# Antibody substitutions against a DUF1488 protein

The target was a DUF1488 domain-containing protein from Paraburkholderia aspalathi.

Target sequence: MEIVFPTPDAVSFEDGHAVFDAIVDGEPVNCLITEGALSAAALVDHIIPRKEAFSIGRSSIFEAVTRILKASPGVPVVLTWADLTMASVSAS

Starting antibody Fv, numbered sequentially along each chain: VH: DVQLKQSGSSLVQPSQSLSVTCTVSGFSLTSYVVHWVRQSPGKGLEWLGVILRDGKALYNAAFISRLSITKDNSKSQVFFKMNSLQARDTAIYYCARYYHTPTIPIGMDYWGQGTSVTVSS VL: DIQVTQTPSSLSASLGGKVTITCKTSQDIYNRLAWYQHKPGKGPRLLIHYASTLQPGIPSRFSGSGSGRDYSFSISNLEPEDIATYYCLQDSRGITFGGGTKLEIK

Modelled complex:
């Protein structure tokens, strides 16, 4: 499975959410990163612009999206606060 | 045999601090996160915070100025400290393990026995 | 901050009956809603996650449904052991419990 994430300019912000397409084996899959997920990924104790929160949390966001896409290829992704904060080691 | 065992009940004077230790067994603190939740007569269940696998903590905004959650992975212990207690902080305080699959958050599946805290007037 | 409004705050029903509890949220939580049972002297018990999925070992007379901002929880064939307070929880943005529903059975 080949997953290509967007450049920063291809990420839009709607109602505090970050929205972009990940390209999965050449096909676009819509990803919505809720404002709660942005806050969790940025791990800051103050209010910051959503573009800055995405930049700080970028690797955590893409790792979580990758994990979800590997389990459910081609299905649109919604990433929430819990998806970034509550991760555990995989079950055997 | 997942267990979370909490330190015992406390009577605390106003403006003093509460410290509770949650000792876990049957799982590793490097693999699972632990939450703190309290139950008070006036508000029911209230989430306080979480200690993450990597040792960072996240807090309910209402408590962030007076709450500290830390852990020692090698001792399997989570440490909860809350400062500046007042009568409204009288509650039963719980630690709980949160279970999450690789793709889906599940919830708090194992809970400690609770620590009853009374703040005297 | 996501507000969670749980109704009713208390209810009473007959053995063998059915009850329904609702939770409404101030914004879409993308089915990130769980239901907990709380009895005095014990920690809460997780019943349902992701709006409708029963935890292992939970009887099928417990059910959950809903999406978006509107969620429901039902218990059918009420038994004496179901006397408890029930809470919904959202974890889409931080963690927020509903106000709770105290169930009595007569």
């Amino acid at each position: 499975m080949e997953i290509v994430f967007p450049t920063p300019d291809a990420v839009s912000f709607e109602d505090g959410h970050a929205v972009f397409d990940a390209i999965v084996d050449g096909e676009p899959v819509n990803c919505l990163i809720t404002e709660g997920a942005l806050s969790a990924a940025a791990l800051v104790d103050h209010i910051i612009p959503r573009k800055e929160a995405f930049s700080i949390g970028r690797s955590s966001i893409f790792e979580a999206v990758t994990r979800i896409l590997k389990a459910s290829p081609g299905v649109p992704v919604v990433l929430t606060w819990a998806d970034l904060t509550m991760a555990s080691v995989s079950a055997s | 045999d997942v267990q979370l065992k909490q330190s015992g009940s406390s009577l605390v004077q106003p403006s003093q601090s509460l410290s509770v230790t949650c000792t876990v067994s049957g799982f590793s603190l490097t693999s699972y996160v632990v939450h703190w939740v309290r139950q008070s007569p006036g508000k029911g269940l209230e989430w306080l915070g979480v200690i993450l696998r990597d040792g960072k903590a996240l807090y309910n905004a209402a408590f962030i100025s007076r709450l500290s959650i830390t852990k020692d992975n090698s001792k399997s212990q989570v440490f909860f400290k809350m400062n500046s207690l007042q009568a409204r902080d009288t509650a039963i305080y719980y630690c709980a393990r949160y279970y999450h699959t690789p793709t889906i958050p599940i919830g708090m599946d194992y809970w400690g026995q609770g620590t009853s805290v009374t703040v005297s007037s | 901050d996501i507000q969670v409004t749980q109704t009713p705050s208390s209810l009473s029903a007959s053995l063998g009956g059915k009850v329904t509890i609702t939770c409404k949220t101030s914004q879409d939580i993308y089915n990130r809603l769980a239901w907990y049972q709380h009895k005095p002297g014990k920690g809460p018990r997780l019943l349902i996650h992701y709006a409708s999925t029963l935890q292992p070992g939970i009887p099928s007379r417990f059910s959950g449904s809903g999406s978006g901002r509107d969620y429901s929880f039902s218990i059918s064939n009420l038994e004496p052991e179901d006397i408890a307070t029930y809470y919904c929880l959202q974890d889409s943005r931080g963690i927020t419990f509903g106000g709770g529903t105290k169930l009595e059975i007569k």

All structures and effects on binding described here came from a prediction model, and none from a laboratory test.

## The light-chain loops

The starting design served as the first reference. With light-chain Ser92→His in CDR-L3, predicted affinity for the target decreased. Serine had rested against target Thr80 and formed a backbone-to-backbone hydrogen bond with Trp81. The mutant could not be placed reliably on the target, perhaps because a ring was too bulky for so close an approach.

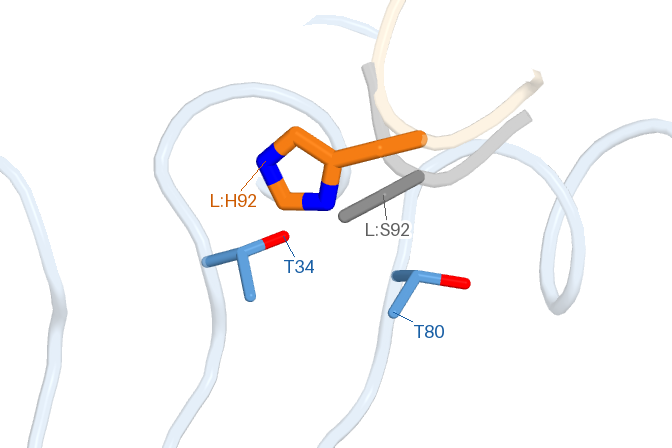
Light-chain Ser92→His near target Thr34 and Thr80, with the old side chain gray, the new one orange and target residues blue, as in all close-ups. Here and below, any dashes link polar atoms that lie close in one sampled model; the discussion ignores those that don't recur across predictions.

With light-chain Gly94→Lys, also in CDR-L3, binding was expected to be better. Glycine had only grazed target Trp81, whereas lysine packed against it, its long aliphatic stem plausibly covering the aromatic ring. This mutant became the reference.

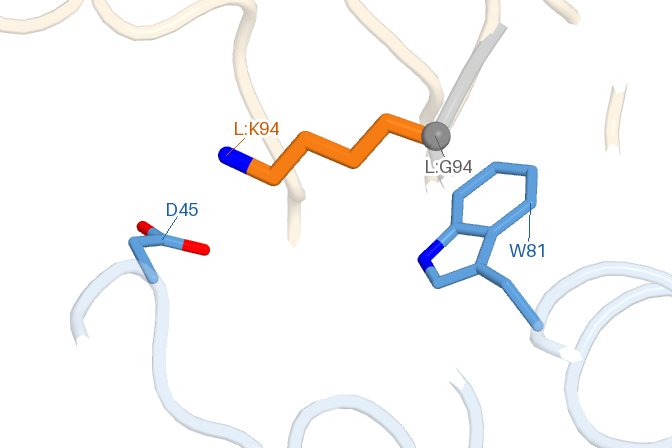
Light-chain Gly94→Lys with target Asp45 and Trp81.

In the modelled complex, the light-chain Arg32→Glu mutant bound far less favorably than the reference. This CDR-L1 arginine had hydrogen-bonded to the backbone of target Val78, lain against Thr80 and formed a salt bridge with Asp83. Glutamate kept only the packing and brought a negative charge close to Asp83, probably replacing attraction with repulsion.

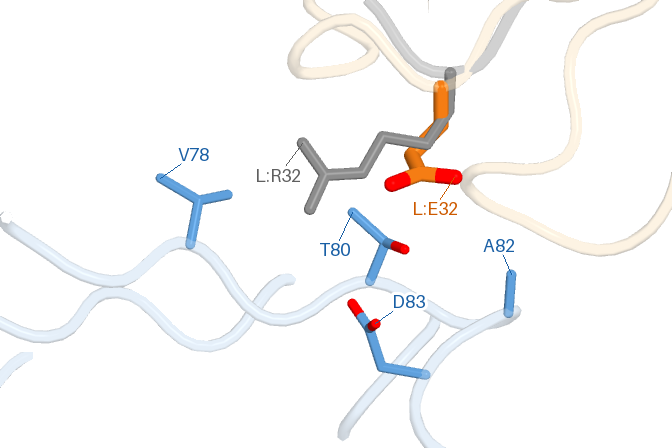
Light-chain Arg32→Glu with target Val78, Thr80, Ala82 and Asp83.

The light-chain Arg32→Leu mutant was predicted to bind much less strongly too, and no dependable binding arrangement emerged. Leucine carried no charge, so repulsion alone could not account for this position's sensitivity. The loss of arginine's reach and polar tip was a likelier common cause.

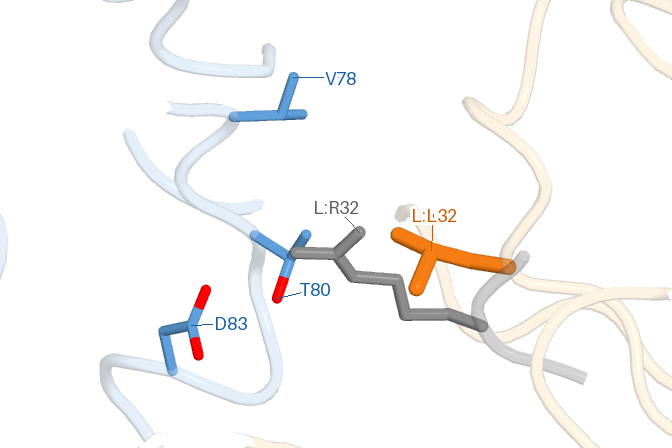
Light-chain Arg32→Leu with target Val78, Thr80 and Asp83.

## CDR-H1 and the contacts around target Thr80 to Asp83

Introduced into CDR-H1, heavy-chain Ser31→Arg left predicted affinity about the same. Serine had just brushed target Ser88, and arginine found no lasting partner, suggesting a position at the margin of the interface. The reference stayed unchanged.

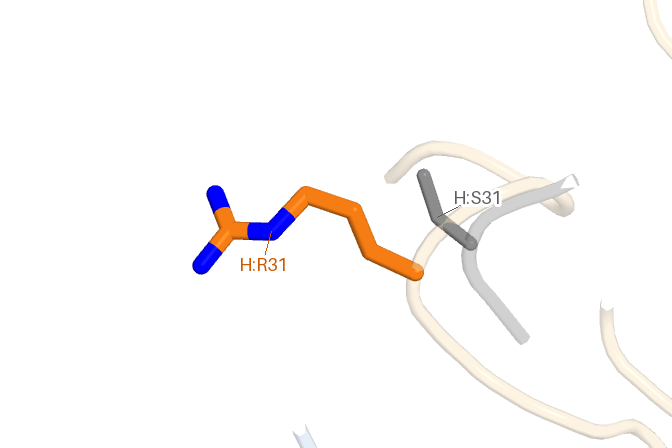
Heavy-chain Ser31→Arg, with no target residue near enough to be drawn.

The computed affinity of the light-chain Asp91→Ala mutant fell. In CDR-L3, aspartate had packed against target Ala82, while alanine met that residue through a backbone hydrogen bond. New contacts appeared elsewhere, but heavy-chain Arg53, Thr103 and Pro105 lost theirs with target Met86, Arg67 and Asp83, respectively. The shorter side chain may have shifted how both chains sat.

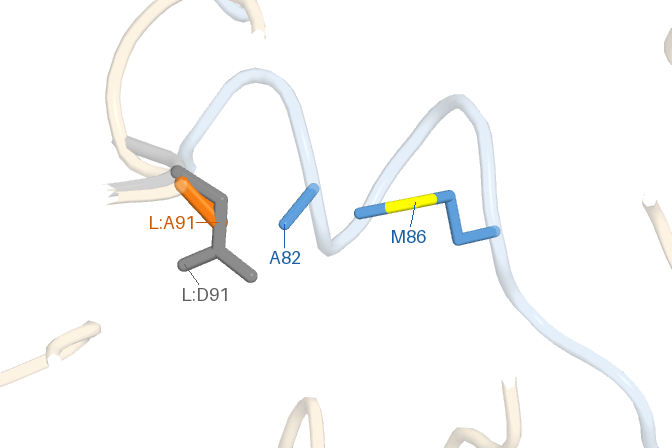
Light-chain Asp91→Ala with target Ala82 and Met86.

With heavy-chain Pro105→Ser in CDR-H3, binding was expected to be poorer. Proline had nestled against target Ala82 and Asp83. Serine kept the Ala82 contact and hydrogen-bonded to Asp83, but that bond apparently did not make up for the ring's packing or its stiffening of the loop.

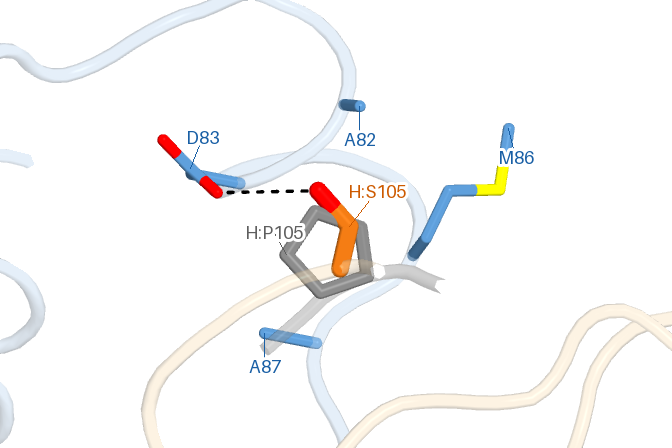
Heavy-chain Pro105→Ser with target Ala82, Asp83, Met86 and Ala87.

In complex with the target, the light-chain Ser92→Ile mutant was predicted to bind less favorably than the reference. Isoleucine preserved both the packing on target Thr80 and the backbone bond to Trp81, although neighboring light-chain Arg93 lost touch with target Gly36. The contacts gave no clear explanation, but as with histidine, size may have mattered.

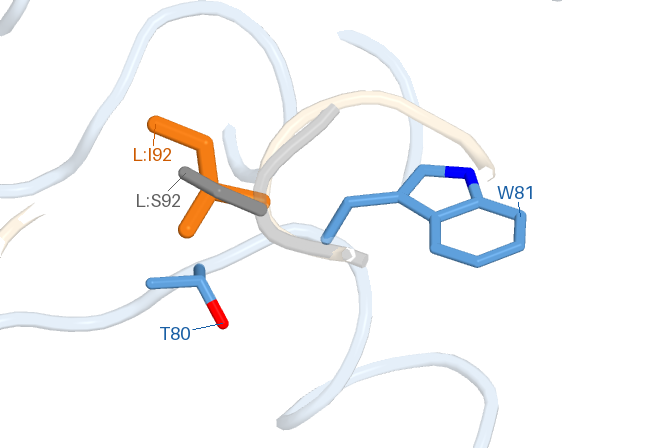
Light-chain Ser92→Ile with target Thr80 and Trp81.

The light-chain Arg32→Ser mutant was expected to bind far less strongly. Serine scarcely reached target Thr80 and made neither of arginine's bonds to Val78 and Asp83. Light-chain Arg93 gained a hydrogen bond to target Ser39, which apparently offered too little in return.

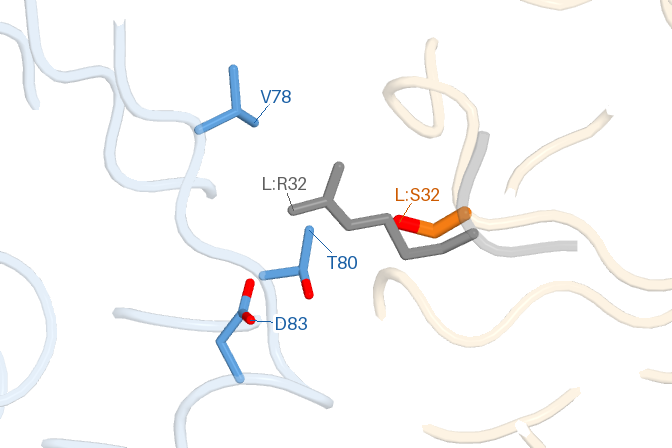
Light-chain Arg32→Ser with target Val78, Thr80 and Asp83.

## CDR-H3 and CDR-L1

Introduced into CDR-H3, heavy-chain Ile104→Tyr improved predicted affinity. Isoleucine had made no consistent contact. Tyrosine packed against target Ile68, on a helix, and hydrogen-bonded to Ser72 just beyond it, a pairing suited to a long ring tipped with a hydroxyl. Although heavy-chain Thr103 lost its contact with target Arg67, this mutant became the reference, retaining light-chain Lys94.

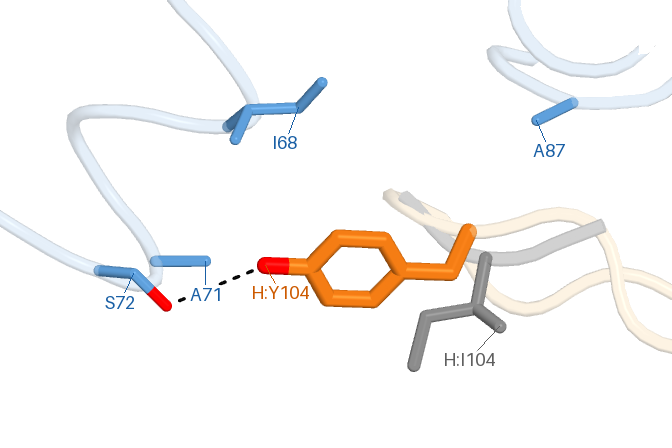
Heavy-chain Ile104→Tyr with target Ile68, Ala71, Ser72 and Ala87.

When light-chain Arg32→Ser was repeated on this background, computed affinity decreased. Here arginine had only packed against target Thr80, and serine again barely reached it. The penalty was smaller than before, possibly because this reference had no steady polar bonds at that position to lose.

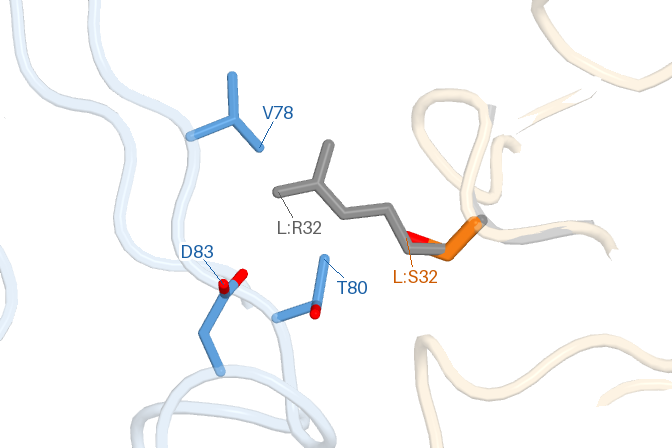
Light-chain Arg32→Ser on the Tyr104 background, with target Val78, Thr80 and Asp83.

With heavy-chain His100→Glu in CDR-H3, binding was predicted to be much poorer. Histidine had only lightly touched target Met86 and Val89, yet the mutant yielded no trustworthy placement. Such slight contacts did not explain so large an effect, and the ring may have helped to shape the loop.

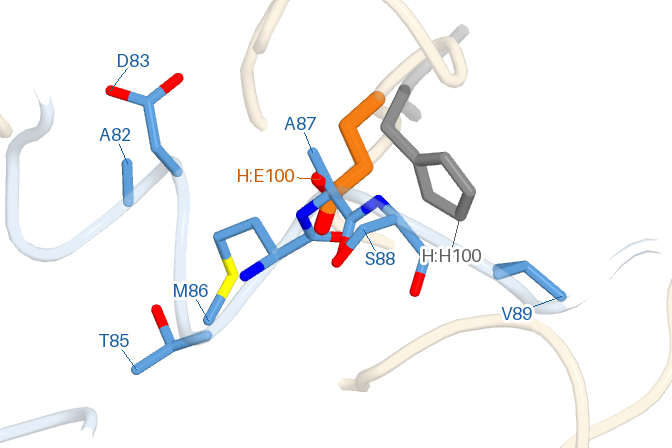
Heavy-chain His100→Glu, overlaid on the reference's pose, with target Ala82, Asp83 and Thr85 through Val89.

## CDR-H2 and the CDR3 loops

In the modelled complex, the heavy-chain Arg53→Ser mutant bound more favorably than the reference. This CDR-H2 arginine had hydrogen-bonded to the backbones of target Met86 and Ala87 and leaned on Val89, whereas serine merely skimmed Ala87 and Ser88. Heavy-chain Tyr98 also lost target Met86. However, heavy-chain His35 and Val50 now packed against target Trp81, and light-chain Tyr30 against target Leu32. Removing the long side chain may have let the antibody settle better, and the substitution joined the reference.

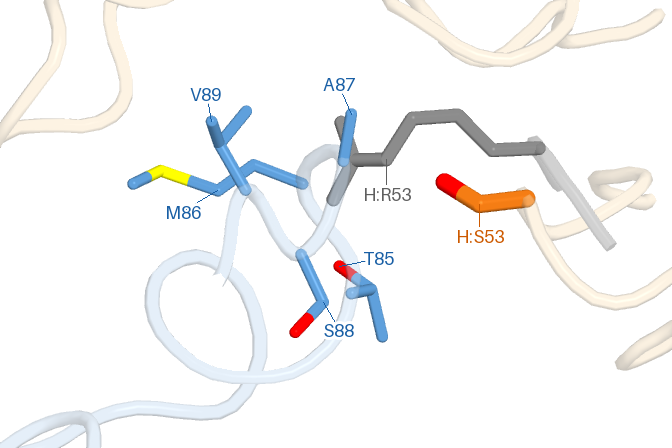
Heavy-chain Arg53→Ser with target Thr85 through Val89.

The heavy-chain Leu58→Gly mutant was predicted to bind less strongly. In CDR-H2, leucine had supplied a nonpolar surface for target Trp81, which glycine could not replace. Heavy-chain Thr103 and Tyr104 also lost target Ile68, and Tyr104 its bond to Ser72, suggesting that the effect spread across the interface.

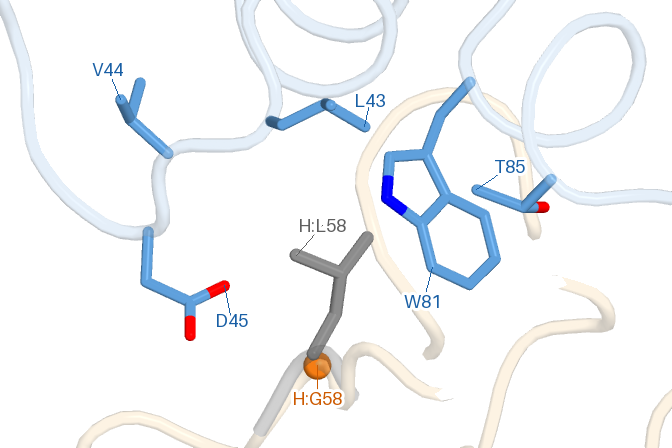
Heavy-chain Leu58→Gly with target Leu43, Val44, Asp45, Trp81 and Thr85.

Introduced into the reference, light-chain Ser92→Thr roughly conserved predicted affinity. Threonine kept serine's contacts with target Thr80 and Trp81 and also touched Thr34. A small hydroxyl-bearing side chain seemed to fit where histidine and isoleucine had not, but it brought no clear gain and was not carried forward.

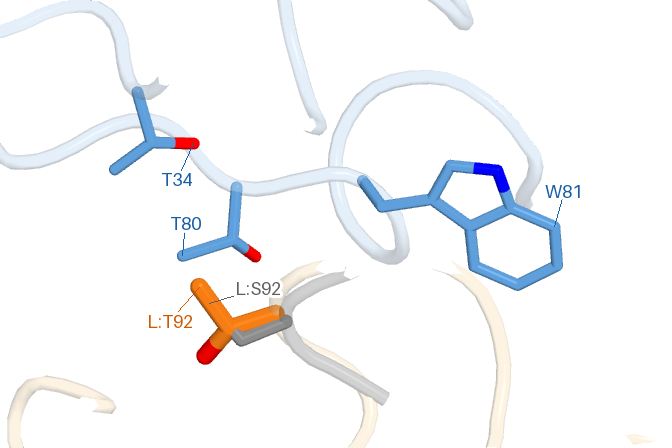
Light-chain Ser92→Thr with target Thr34, Thr80 and Trp81.

The predicted affinity of the heavy-chain His100→Gln mutant dropped sharply. Glutamine packed against target Met86 and Ala87, as histidine did in this reference, and added a hydrogen bond to the Ala87 backbone. Light-chain Arg32 even regained its bonds to target Val78 and Asp83. Yet heavy-chain Thr103 and Tyr104 lost their hold on target Ile68, and the Ser72 bond disappeared. Since neutral glutamine and charged glutamate were both costly, the histidine ring itself probably helped position CDR-H3.

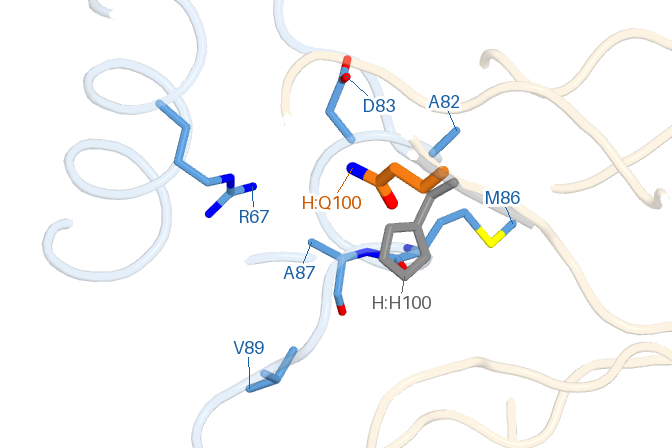
Heavy-chain His100→Gln with target Arg67, Ala82, Asp83, Met86, Ala87 and Val89.

## The whole interface

The best design combined light-chain Gly94→Lys with heavy-chain Ile104→Tyr and Arg53→Ser. It was predicted to bind far better than the starting antibody, with a confidently modelled interface.

Final sequences: VH: DVQLKQSGSSLVQPSQSLSVTCTVSGFSLTSYVVHWVRQSPGKGLEWLGVILSDGKALYNAAFISRLSITKDNSKSQVFFKMNSLQARDTAIYYCARYYHTPTYPIGMDYWGQGTSVTVSS VL: DIQVTQTPSSLSASLGGKVTITCKTSQDIYNRLAWYQHKPGKGPRLLIHYASTLQPGIPSRFSGSGSGRDYSFSISNLEPEDIATYYCLQDSRKITFGGGTKLEIK

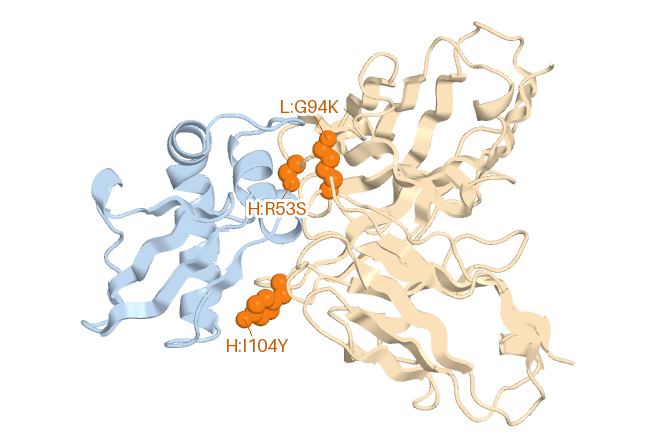
The final complex, with the target pale blue, the antibody pale orange and the side chains that differ from the start as orange spheres.

Overall, the predictions favored enclosing target Trp81. Heavy-chain His35, Trp47, Val50 and Leu58 and light-chain Lys94 and Ile95 supplied rings and aliphatic surfaces around it, and in the final model Lys94 also formed a salt bridge with target Asp45.

Along target Thr80 to Asp83, the predictions favored a long, positive arginine at light-chain position 32, aspartate at 91 and a small serine or threonine at 92, with the last two positions bonding backbone to backbone with the target. In the heavy chain, they favored histidine at 100 against target Met86 and Ala87, tyrosine at 104 bridging Ile68 and Ser72, proline at 105, and serine over arginine at 53.

They disfavored acidic or shorter replacements for light-chain Arg32, bulk at light-chain 92, removal of the heavy-chain Leu58 side chain, and trading the rings of heavy-chain His100 or Pro105 for other polar groups, even when the trade added a hydrogen bond.